# Tuning an antibody Fv against L-rhamnose mutarotase

The target was L-rhamnose mutarotase from Alphaproteobacteria.

Target sequence: MDLAAESATLEAYDDAHATGQTPRAVIKALHRHGIAEMEIFRAGHRLVMILHLGEEFDPAGLAESERTDPDLAAWQLRMTTLQRAPFGDGEPWPEAHAVFRLSDHLSNKEMT

Starting Fv: VH: QVQLVQSGAEVKKPGASVKVSCKASGYTFTGYDAHWVRQAPGQGLEWMGEIWPKYGYTNYNEKFKSRVTMTRDTSTSTVYMELSSLRSEDTAVYYCAREVKPLFFDLWGQGTTVTVSS VL: DIQMTQSPSSLSASVGDRVTITCRASQGVGLQLAWYQQKPGKAPKLLIYSASTLHTGVPSRFSGSGSGTDFTFTISSLQPEDIATYYCQQTYLLPWTFGQGTKLEIK

This is the structural model for those sequences.
Amino acid sequence: MDLAAESATLEAYDDAHATGQTPRAVIKALHRHGIAEMEIFRAGHRLVMILHLGEEFDPAGLAESERTDPDLAAWQLRMTTLQRAPFGDGEPWPEAHAVFRLSDHLSNKEMT
Amino acid sequence: QVQLVQSGAEVKKPGASVKVSCKASGYTFTGYDAHWVRQAPGQGLEWMGEIWPKYGYTNYNEKFKSRVTMTRDTSTSTVYMELSSLRSEDTAVYYCAREVKPLFFDLWGQGTTVTVSS
Amino acid sequence: DIQMTQSPSSLSASVGDRVTITCRASQGVGLQLAWYQQKPGKAPKLLIYSASTLHTGVPSRFSGSGSGTDFTFTISSLQPEDIATYYCQQTYLLPWTFGQGTKLEIK
């Protein structure tokens, strides 16, 4: 995900995600649908999101809530004014694949 | 019958603590977040905090954060609110409430009167 | 904190009157606004959620409207049993906050 390169956009995005500034409807919807943790990192206008999924992860239910709940839809609309698809015409959050994991290069894991 | 039943009235001295219970029945306890709201005599409603019964997460109104603790017991479907270092200003009726989707209180306990007398 | 300001603080009206109470938020709350009725000695009762949606079992004479910062609660034809204090509440950001209340009396 990218943000528009304007400094006001970067500040607006950070402010909207600061502790206590994200609408409670959004926070509750993420947890209700089995997202155990969500972290978003920003470097300049580039964003990376890491999700930790719980056993009850329900991506279909979350998508339905985002369509049917006016306050979630308003949040999504607000985010689309700040965000840009990183590849010009595609998925706003394209799935990333792992390229390097240090533990894959370390031996001595025993199988149980 | 869907209900929240709270513990009985309490009389406390300044500096003491009080722990109020709220037992849920008739619904899936871990499926709905619980809240505490208080009302001083002749005053309005004041949100104190929430507890998420499934995982035990809490969020407190900053006004009470240093003195309030909310807990739950999933085996008895009960939430608790403990307020320490009581002052006369803490004299109020304390309500528990169930949050529904969207984020509103459709079910309230009967209230627990806590009187802090100097 | 989001302040919720109700107007008026109290009012008197006759049975059959149209009653209007307003609630103003200090910042936008979207549709995250509820209205509660509280009778003396009783817990509050949810009337309206999401600004305009009637809660199950609430009489149709109650209605709500508005979004963002300005909200209105209306009783189309006041009944004797509507004597109560009415509160608005925002649930957009923590801490969740209530209006100061509007005490409604019958003339």

Every structure and effect reported here came from a computed prediction of the interface, not from measurement.

## Design 1: H:Y57K, L:G30A

H:Y57K in CDR-H2 and L:G30A in CDR-L1 were together computed to be neutral. (H: and L: mark the antibody's heavy and light chains, target residues have no prefix, and each chain is numbered sequentially.)

H:Tyr57 had only grazed His31, and the lysine found no lasting partner. L:Ala30 brushed Asp71 much as the glycine had, although neighboring L:Leu31 lost its contacts with Pro70 and Asp71. The starting Fv remained the template, the best design so far and the base for further substitutions.

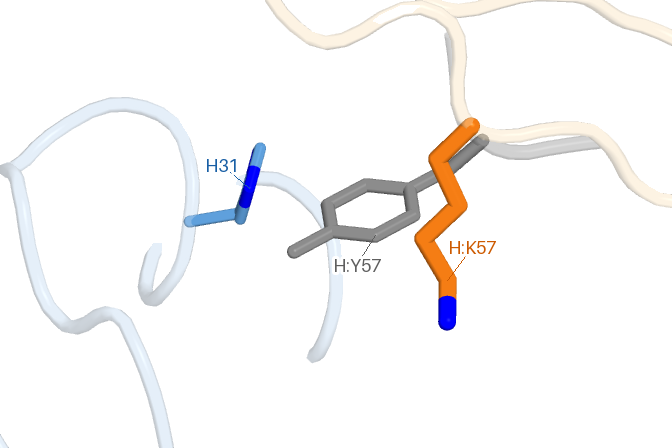
H:Y57K beside His31, with the old side chain in gray, the new one in orange and the target in blue. The close-ups each come from a single predicted structure, whose polar contacts are dashed; the discussion ignores those that don't recur across predictions.

## Design 2: H:E99S, H:K101W, L:Y92R, L:L94D

Combining H:E99S and H:K101W in CDR-H3 with L:Y92R and L:L94D in CDR-L3 was computed to be strongly unfavorable.

In the template, H:Glu99 formed a salt bridge with Lys28 and H:Lys101 lay against Arg32, while L:Tyr92 and L:Leu94 rested on Pro23 and Arg24, respectively. The variant could not be placed reliably, so its contacts were unknown. Serine cannot balance the charge of Lys28, a plausible cost, but any of the four changes may have contributed.

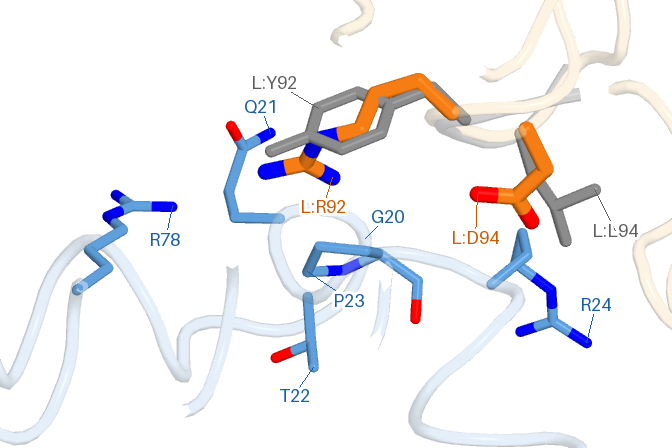
L:Y92R and L:L94D, overlaid on the template's pose, near Gly20 through Arg24 and Arg78.

## Design 3: H:E99W, L:L93I

The pairing of H:E99W in CDR-H3 with L:L93I in CDR-L3 was computed to be highly unfavorable.

No dependable binding mode emerged. L:Leu93 had touched Gln21 in a target loop, and isoleucine is a conservative replacement. The likelier cause was the tryptophan, which put a large, uncharged ring where a carboxylate had paired with Lys28.

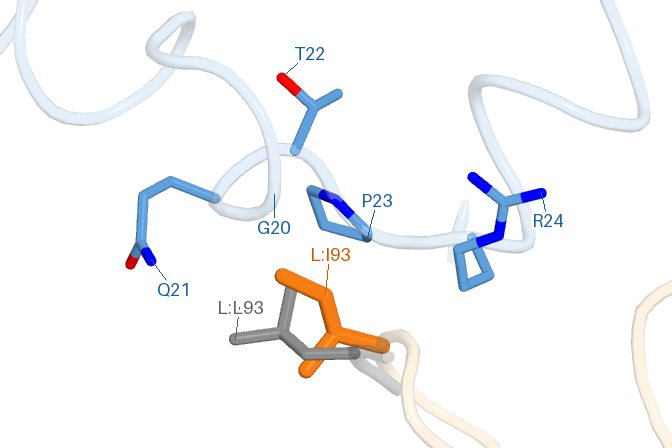
L:L93I, superimposed on the template's pose, beside the stretch from Gly20 to Arg24.

## Design 4: H:D33Y, H:Y55I, H:K101L, L:Y92G

This design changed each heavy-chain CDR, with H:D33Y, H:Y55I and H:K101L, and added L:Y92G. It was computed to be strongly unfavorable.

H:Asp33 had been another salt-bridge partner of Lys28, and tyrosine removed its charge. Glycine took away the ring covering Pro23 and may have loosened a backbone that hydrogen-bonded to Arg24. The other two positions had contacted His31 and Arg32. With no trustworthy model of the complex, the lost acid and the glycine were suspects only.

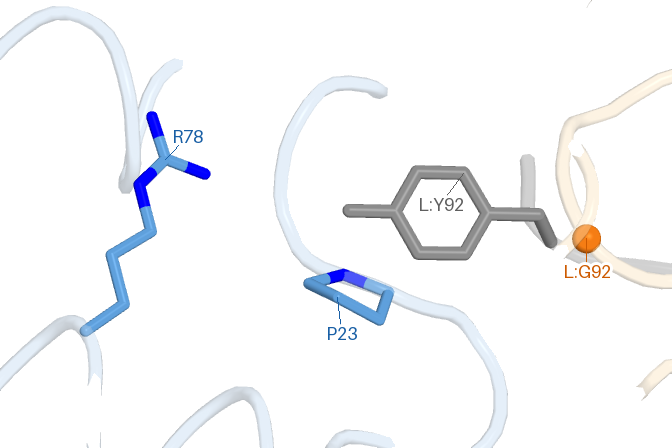
L:Y92G with Pro23 and Arg78.

## Design 5: H:Y55V, L:Y92R

Replacing two tyrosines, through H:Y55V in CDR-H2 and L:Y92R in CDR-L3, was computed to make little difference, and the template stayed.

H:Val55 still reached His31. L:Arg92 still lay along Pro23 and kept the hydrogen bond to Arg24, which joined two backbones and so needed no particular side chain. The arginine did approach the like-charged Arg78, and L:Gln32 lost a hydrogen bond to Asp71. Even so, neither aromatic ring appeared essential.

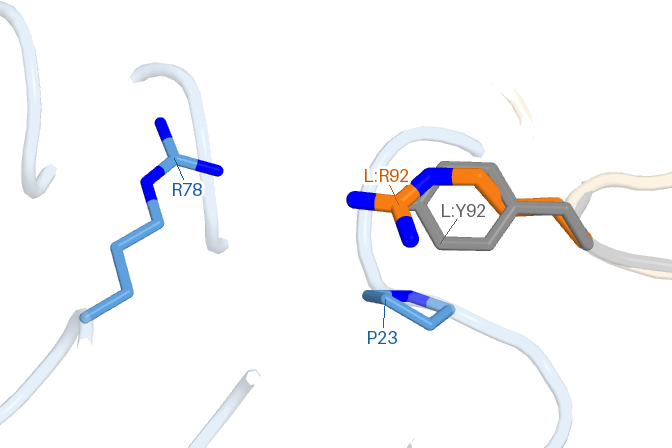
L:Y92R with Pro23 and Arg78.

## Design 6: H:E50Y, L:L94K

With H:E50Y in CDR-H2 and L:L94K in CDR-L3, the computed effect was sharply unfavorable.

H:Glu50 had bridged both Arg24 and Lys28, which sit one helical turn apart. Tyrosine removed that negative charge, and lysine added a positive one where L:Leu94 had leaned on Arg24. The variant's position was uncertain, but both changes probably suited this basic patch poorly.

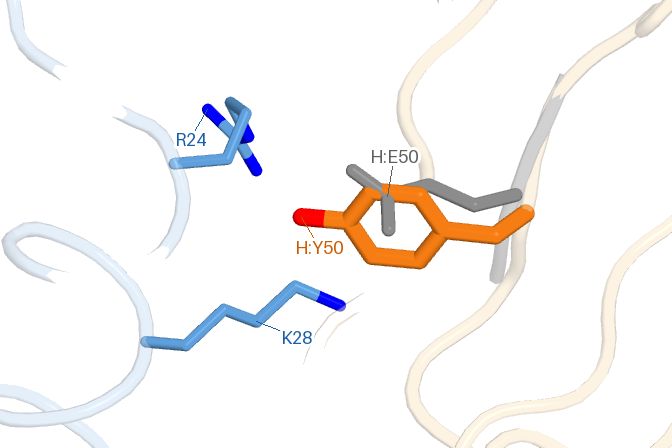
H:E50Y, laid onto the template's pose, with Arg24 and Lys28.

## Design 7: H:E50Y, H:Y57S, H:L103W, L:L31N

Here H:E50Y was joined by H:Y57S, H:L103W and L:L31N, a set computed to be strongly unfavorable.

Again the acid serving Arg24 and Lys28 was gone, and no reliable arrangement was found. In CDR-H3, H:Leu103 had nestled against Arg24, Ala25 and Lys28, where tryptophan may have been too bulky. Asparagine also offered less nonpolar surface for Pro70 than L:Leu31 had. These effects could not be separated.

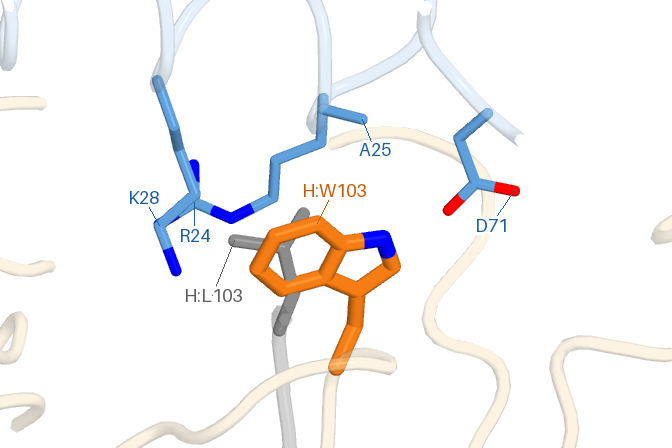
H:L103W among Arg24, Ala25, Lys28 and Asp71.

## Design 8: H:D33W, H:L103M, L:L93Q, L:L94W

The heavy-chain substitutions H:D33W and H:L103M, with L:L93Q and L:L94W in CDR-L3, were computed to be very unfavorable.

The design gave up the salt bridge from H:Asp33 to Lys28 and replaced three leucines that had touched Gln21 and the helix around Arg24. Its new contacts could not be established. Methionine is a fairly mild replacement for leucine, so the missing charge and the two bulky tryptophans seemed the likelier causes.

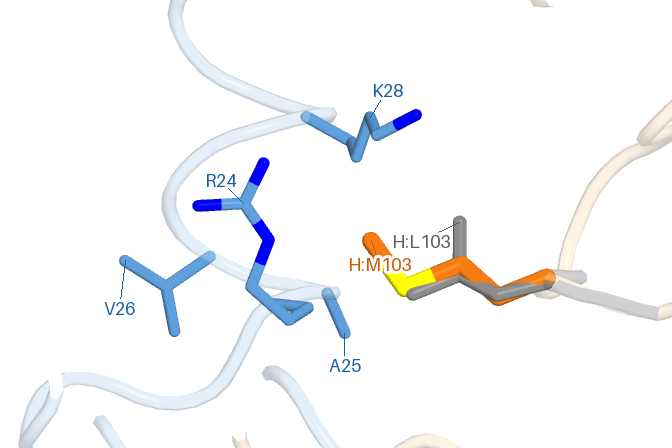
H:L103M, overlaid on the template's pose, near Arg24, Ala25, Val26 and Lys28.

## Design 9: H:Y57F, H:L103Y, L:Q32M, L:L93R

Together, H:Y57F, H:L103Y, L:Q32M and L:L93R were computed to be unfavorable by a wide margin.

All the acids around Lys28 were intact, yet the Fv found no convincing position. Tyrosine may have crowded the helix where H:Leu103 had fitted. Methionine could not readily replace the hydrogen bond from L:Gln32 to Asp71, and arginine put a positive charge at the Gln21 contact, near an already basic patch.

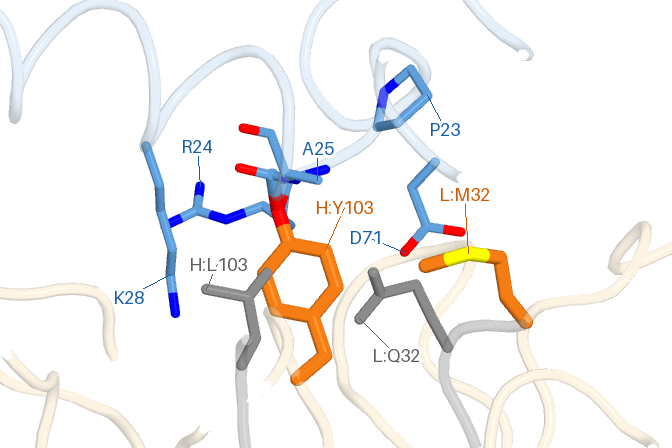
H:L103Y and L:Q32M with Pro23, Arg24, Ala25, Lys28 and Asp71.

## Design 10: L:L31Y, L:W96Y

The pairing of L:L31Y in CDR-L1 with L:W96Y in CDR-L3 was computed to be favorable.

L:Tyr31 kept the leucine's contact with Pro70 and its backbone hydrogen bond to Asp71, and also lay against Asp71. Aromatic rings often sit well on proline. L:Tyr96 stayed against Arg24 as the tryptophan had and added a hydrogen bond to it, something a tyrosine hydroxyl can accept from arginine. Either change could have supplied the gain, and both entered the template.

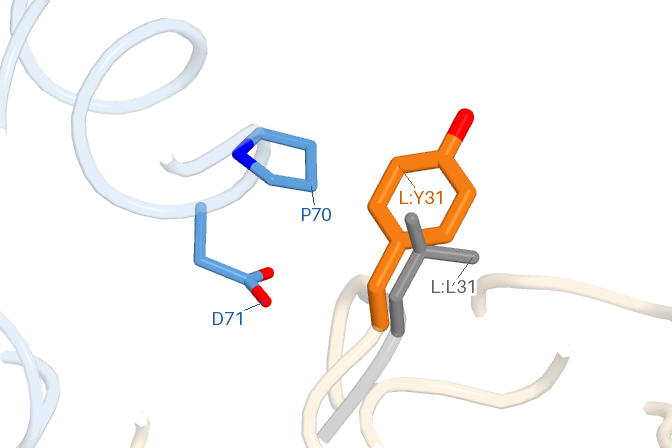
L:L31Y beside Pro70 and Asp71.

## Design 11: H:P102R, L:L33F

For H:P102R in CDR-H3 with L:L33F in CDR-L1, the computed effect was favorable.

H:Pro102 had only skimmed Asp69. The longer, positive arginine lay against that acid, formed a salt bridge with it and hydrogen-bonded to the backbone of Thr68. Nearby, H:Lys101 gained a backbone hydrogen bond to Arg32, while H:Glu99 lost some packing against Lys28. Neither L:Leu33 nor L:Phe33 held a steady contact, so the arginine was the likelier contributor, though it was not tested alone. Both substitutions were carried forward.

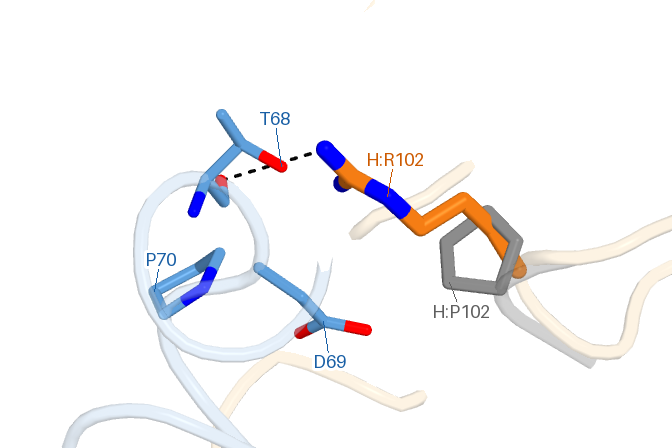
H:P102R with Thr68, Asp69 and Pro70.

## Design 12: H:Y55Q, H:L103R, L:T91V, L:L94Y

Adding H:Y55Q, H:L103R, L:T91V and L:L94Y to the new template was computed to be strongly unfavorable.

Arginine put a positive charge where H:Leu103 had sat against Arg24 and Lys28, making repulsion a reasonable guess. Both light-chain positions also bordered Arg24, L:Thr91 only marginally, and H:Tyr55 had rested on His31. The modelled complex was too uncertain to show which change mattered.

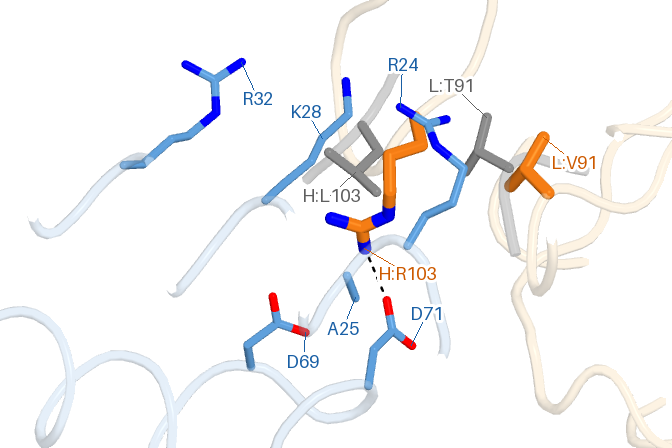
H:L103R and L:T91V with Arg24, Ala25, Lys28, Arg32, Asp69 and Asp71.

## Design 13: H:P53T, H:F104E, L:Q32S, L:H55Q

Spread over four loops, H:P53T (CDR-H2), H:F104E (CDR-H3), L:Q32S (CDR-L1) and L:H55Q (CDR-L2) were computed to be favorable.

Only L:Gln32 had been in steady contact with the target. The smaller serine preserved its backbone and side-chain hydrogen bonds to Asp71 but gave up the packing. The other three new residues made no lasting contact, so the contacts did not explain the gain. All four joined the template.

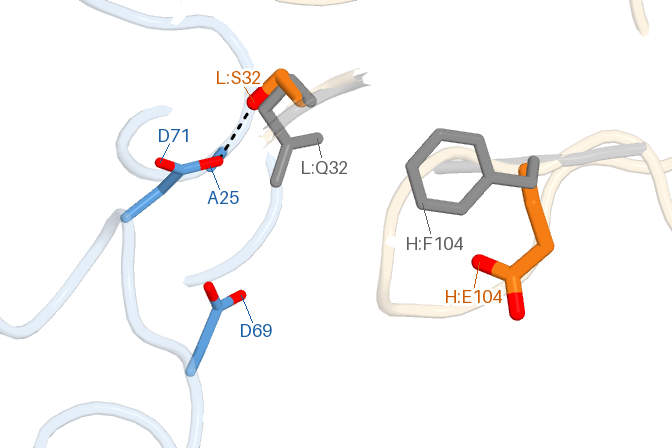
L:Q32S and H:F104E with Ala25, Asp69 and Asp71.

## Design 14: H:Y57A, H:K101L

H:Y57A in CDR-H2 and H:K101L in CDR-H3 were computed to be about neutral, and were not kept.

Neither H:Tyr57 nor the alanine engaged the target consistently. H:Leu101 lay against Arg32 as the lysine had and made a backbone hydrogen bond to it. This suggested that the lysine had served through its hydrocarbon stem rather than its charge, and that H:K101L was probably not the main problem in design 4.

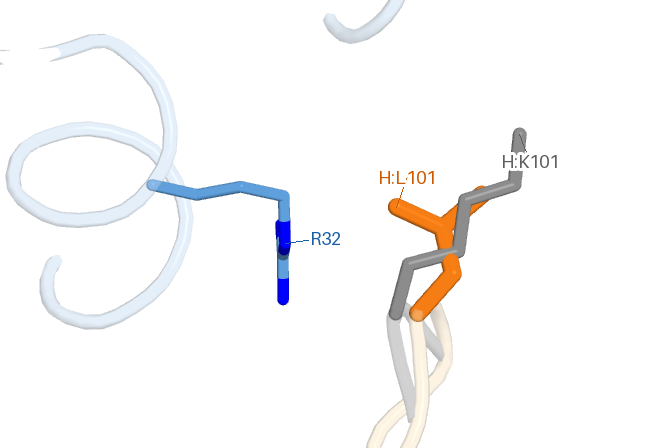
H:K101L next to Arg32.

## Design 15: H:Y55K, L:Y31W, L:Y92F, L:Y96D

The combination of H:Y55K, L:Y31W, L:Y92F and L:Y96D was computed to be neutral overall, leaving the template unchanged.

L:Trp31 and L:Phe92 preserved the tyrosines' contacts, and the tryptophan restored packing on Asp71 that the template no longer showed. H:Lys55 only grazed His31, and L:Asp96, despite its complementary charge, lost touch with Arg24, perhaps because it was too short. Meanwhile H:Glu99 regained packing on Lys28 and added a salt bridge to Arg32. Gains and losses may have cancelled.

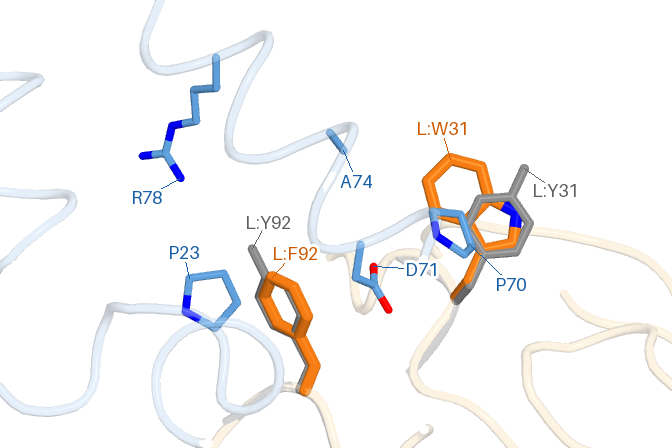
L:Y92F and L:Y31W with Pro23, Pro70, Asp71, Ala74 and Arg78.

## The best design

Design 13 was the best overall, carrying H:P53T, H:P102R, H:F104E, L:L31Y, L:Q32S, L:L33F, L:H55Q and L:W96Y. It was computed to be far more favorable than the starting Fv, with moderate confidence in its predicted interface.

Final Fv: VH: QVQLVQSGAEVKKPGASVKVSCKASGYTFTGYDAHWVRQAPGQGLEWMGEIWTKYGYTNYNEKFKSRVTMTRDTSTSTVYMELSSLRSEDTAVYYCAREVKRLEFDLWGQGTTVTVSS VL: DIQMTQSPSSLSASVGDRVTITCRASQGVGYSFAWYQQKPGKAPKLLIYSASTLQTGVPSRFSGSGSGTDFTFTISSLQPEDIATYYCQQTYLLPYTFGQGTKLEIK

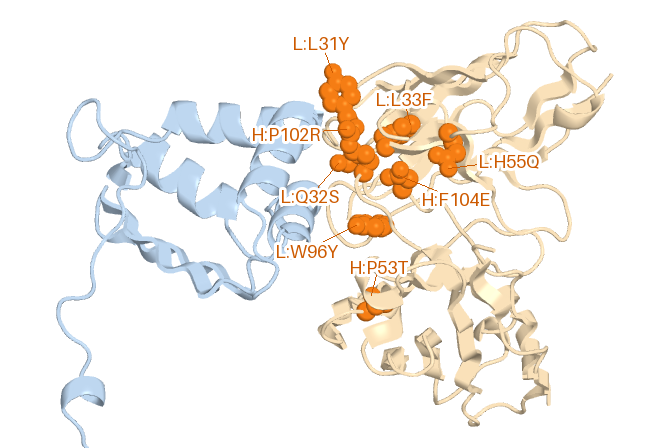
The whole final complex, with the target in pale blue, the Fv in pale orange and the side chains that differ from the start as orange spheres.

## What this target wants from a binder

The predictions favored acids facing the target's basic helix. H:Asp33, H:Glu50 and H:Glu99 all paired with Lys28, and H:Glu50 also reached Arg24. Beside them, H:Leu103 supplied a medium-sized nonpolar side chain. Every design that replaced one of these four was computed to be strongly unfavorable, although each also carried other substitutions. H:Trp52, against Ile27, Lys28 and His31, and H:Lys54, paired with Glu56, were never varied.

Along Thr68 to Asp71, the favored designs offered a long, positive H:Arg102 for Asp69, an aromatic L:Tyr31 for Pro70 and a small, hydrogen-bonding L:Ser32 for Asp71. In CDR-L3, L:Leu93 covered Gln21, while L:Leu94 and L:Tyr96 lay against Arg24, though the tyrosine's hydrogen bond did not persist in the final model. Those two leucines were replaced only in unfavorable combinations. There was more freedom at H:Tyr55, H:Tyr57, H:Lys101 and L:Tyr92, each of which accepted some replacements with little computed effect.

On this evidence, the predictions favor keeping the three acids, avoiding bulky or positive replacements for H:Leu103 and L:Leu94, and seeking extra contacts along Thr68 to Asp71.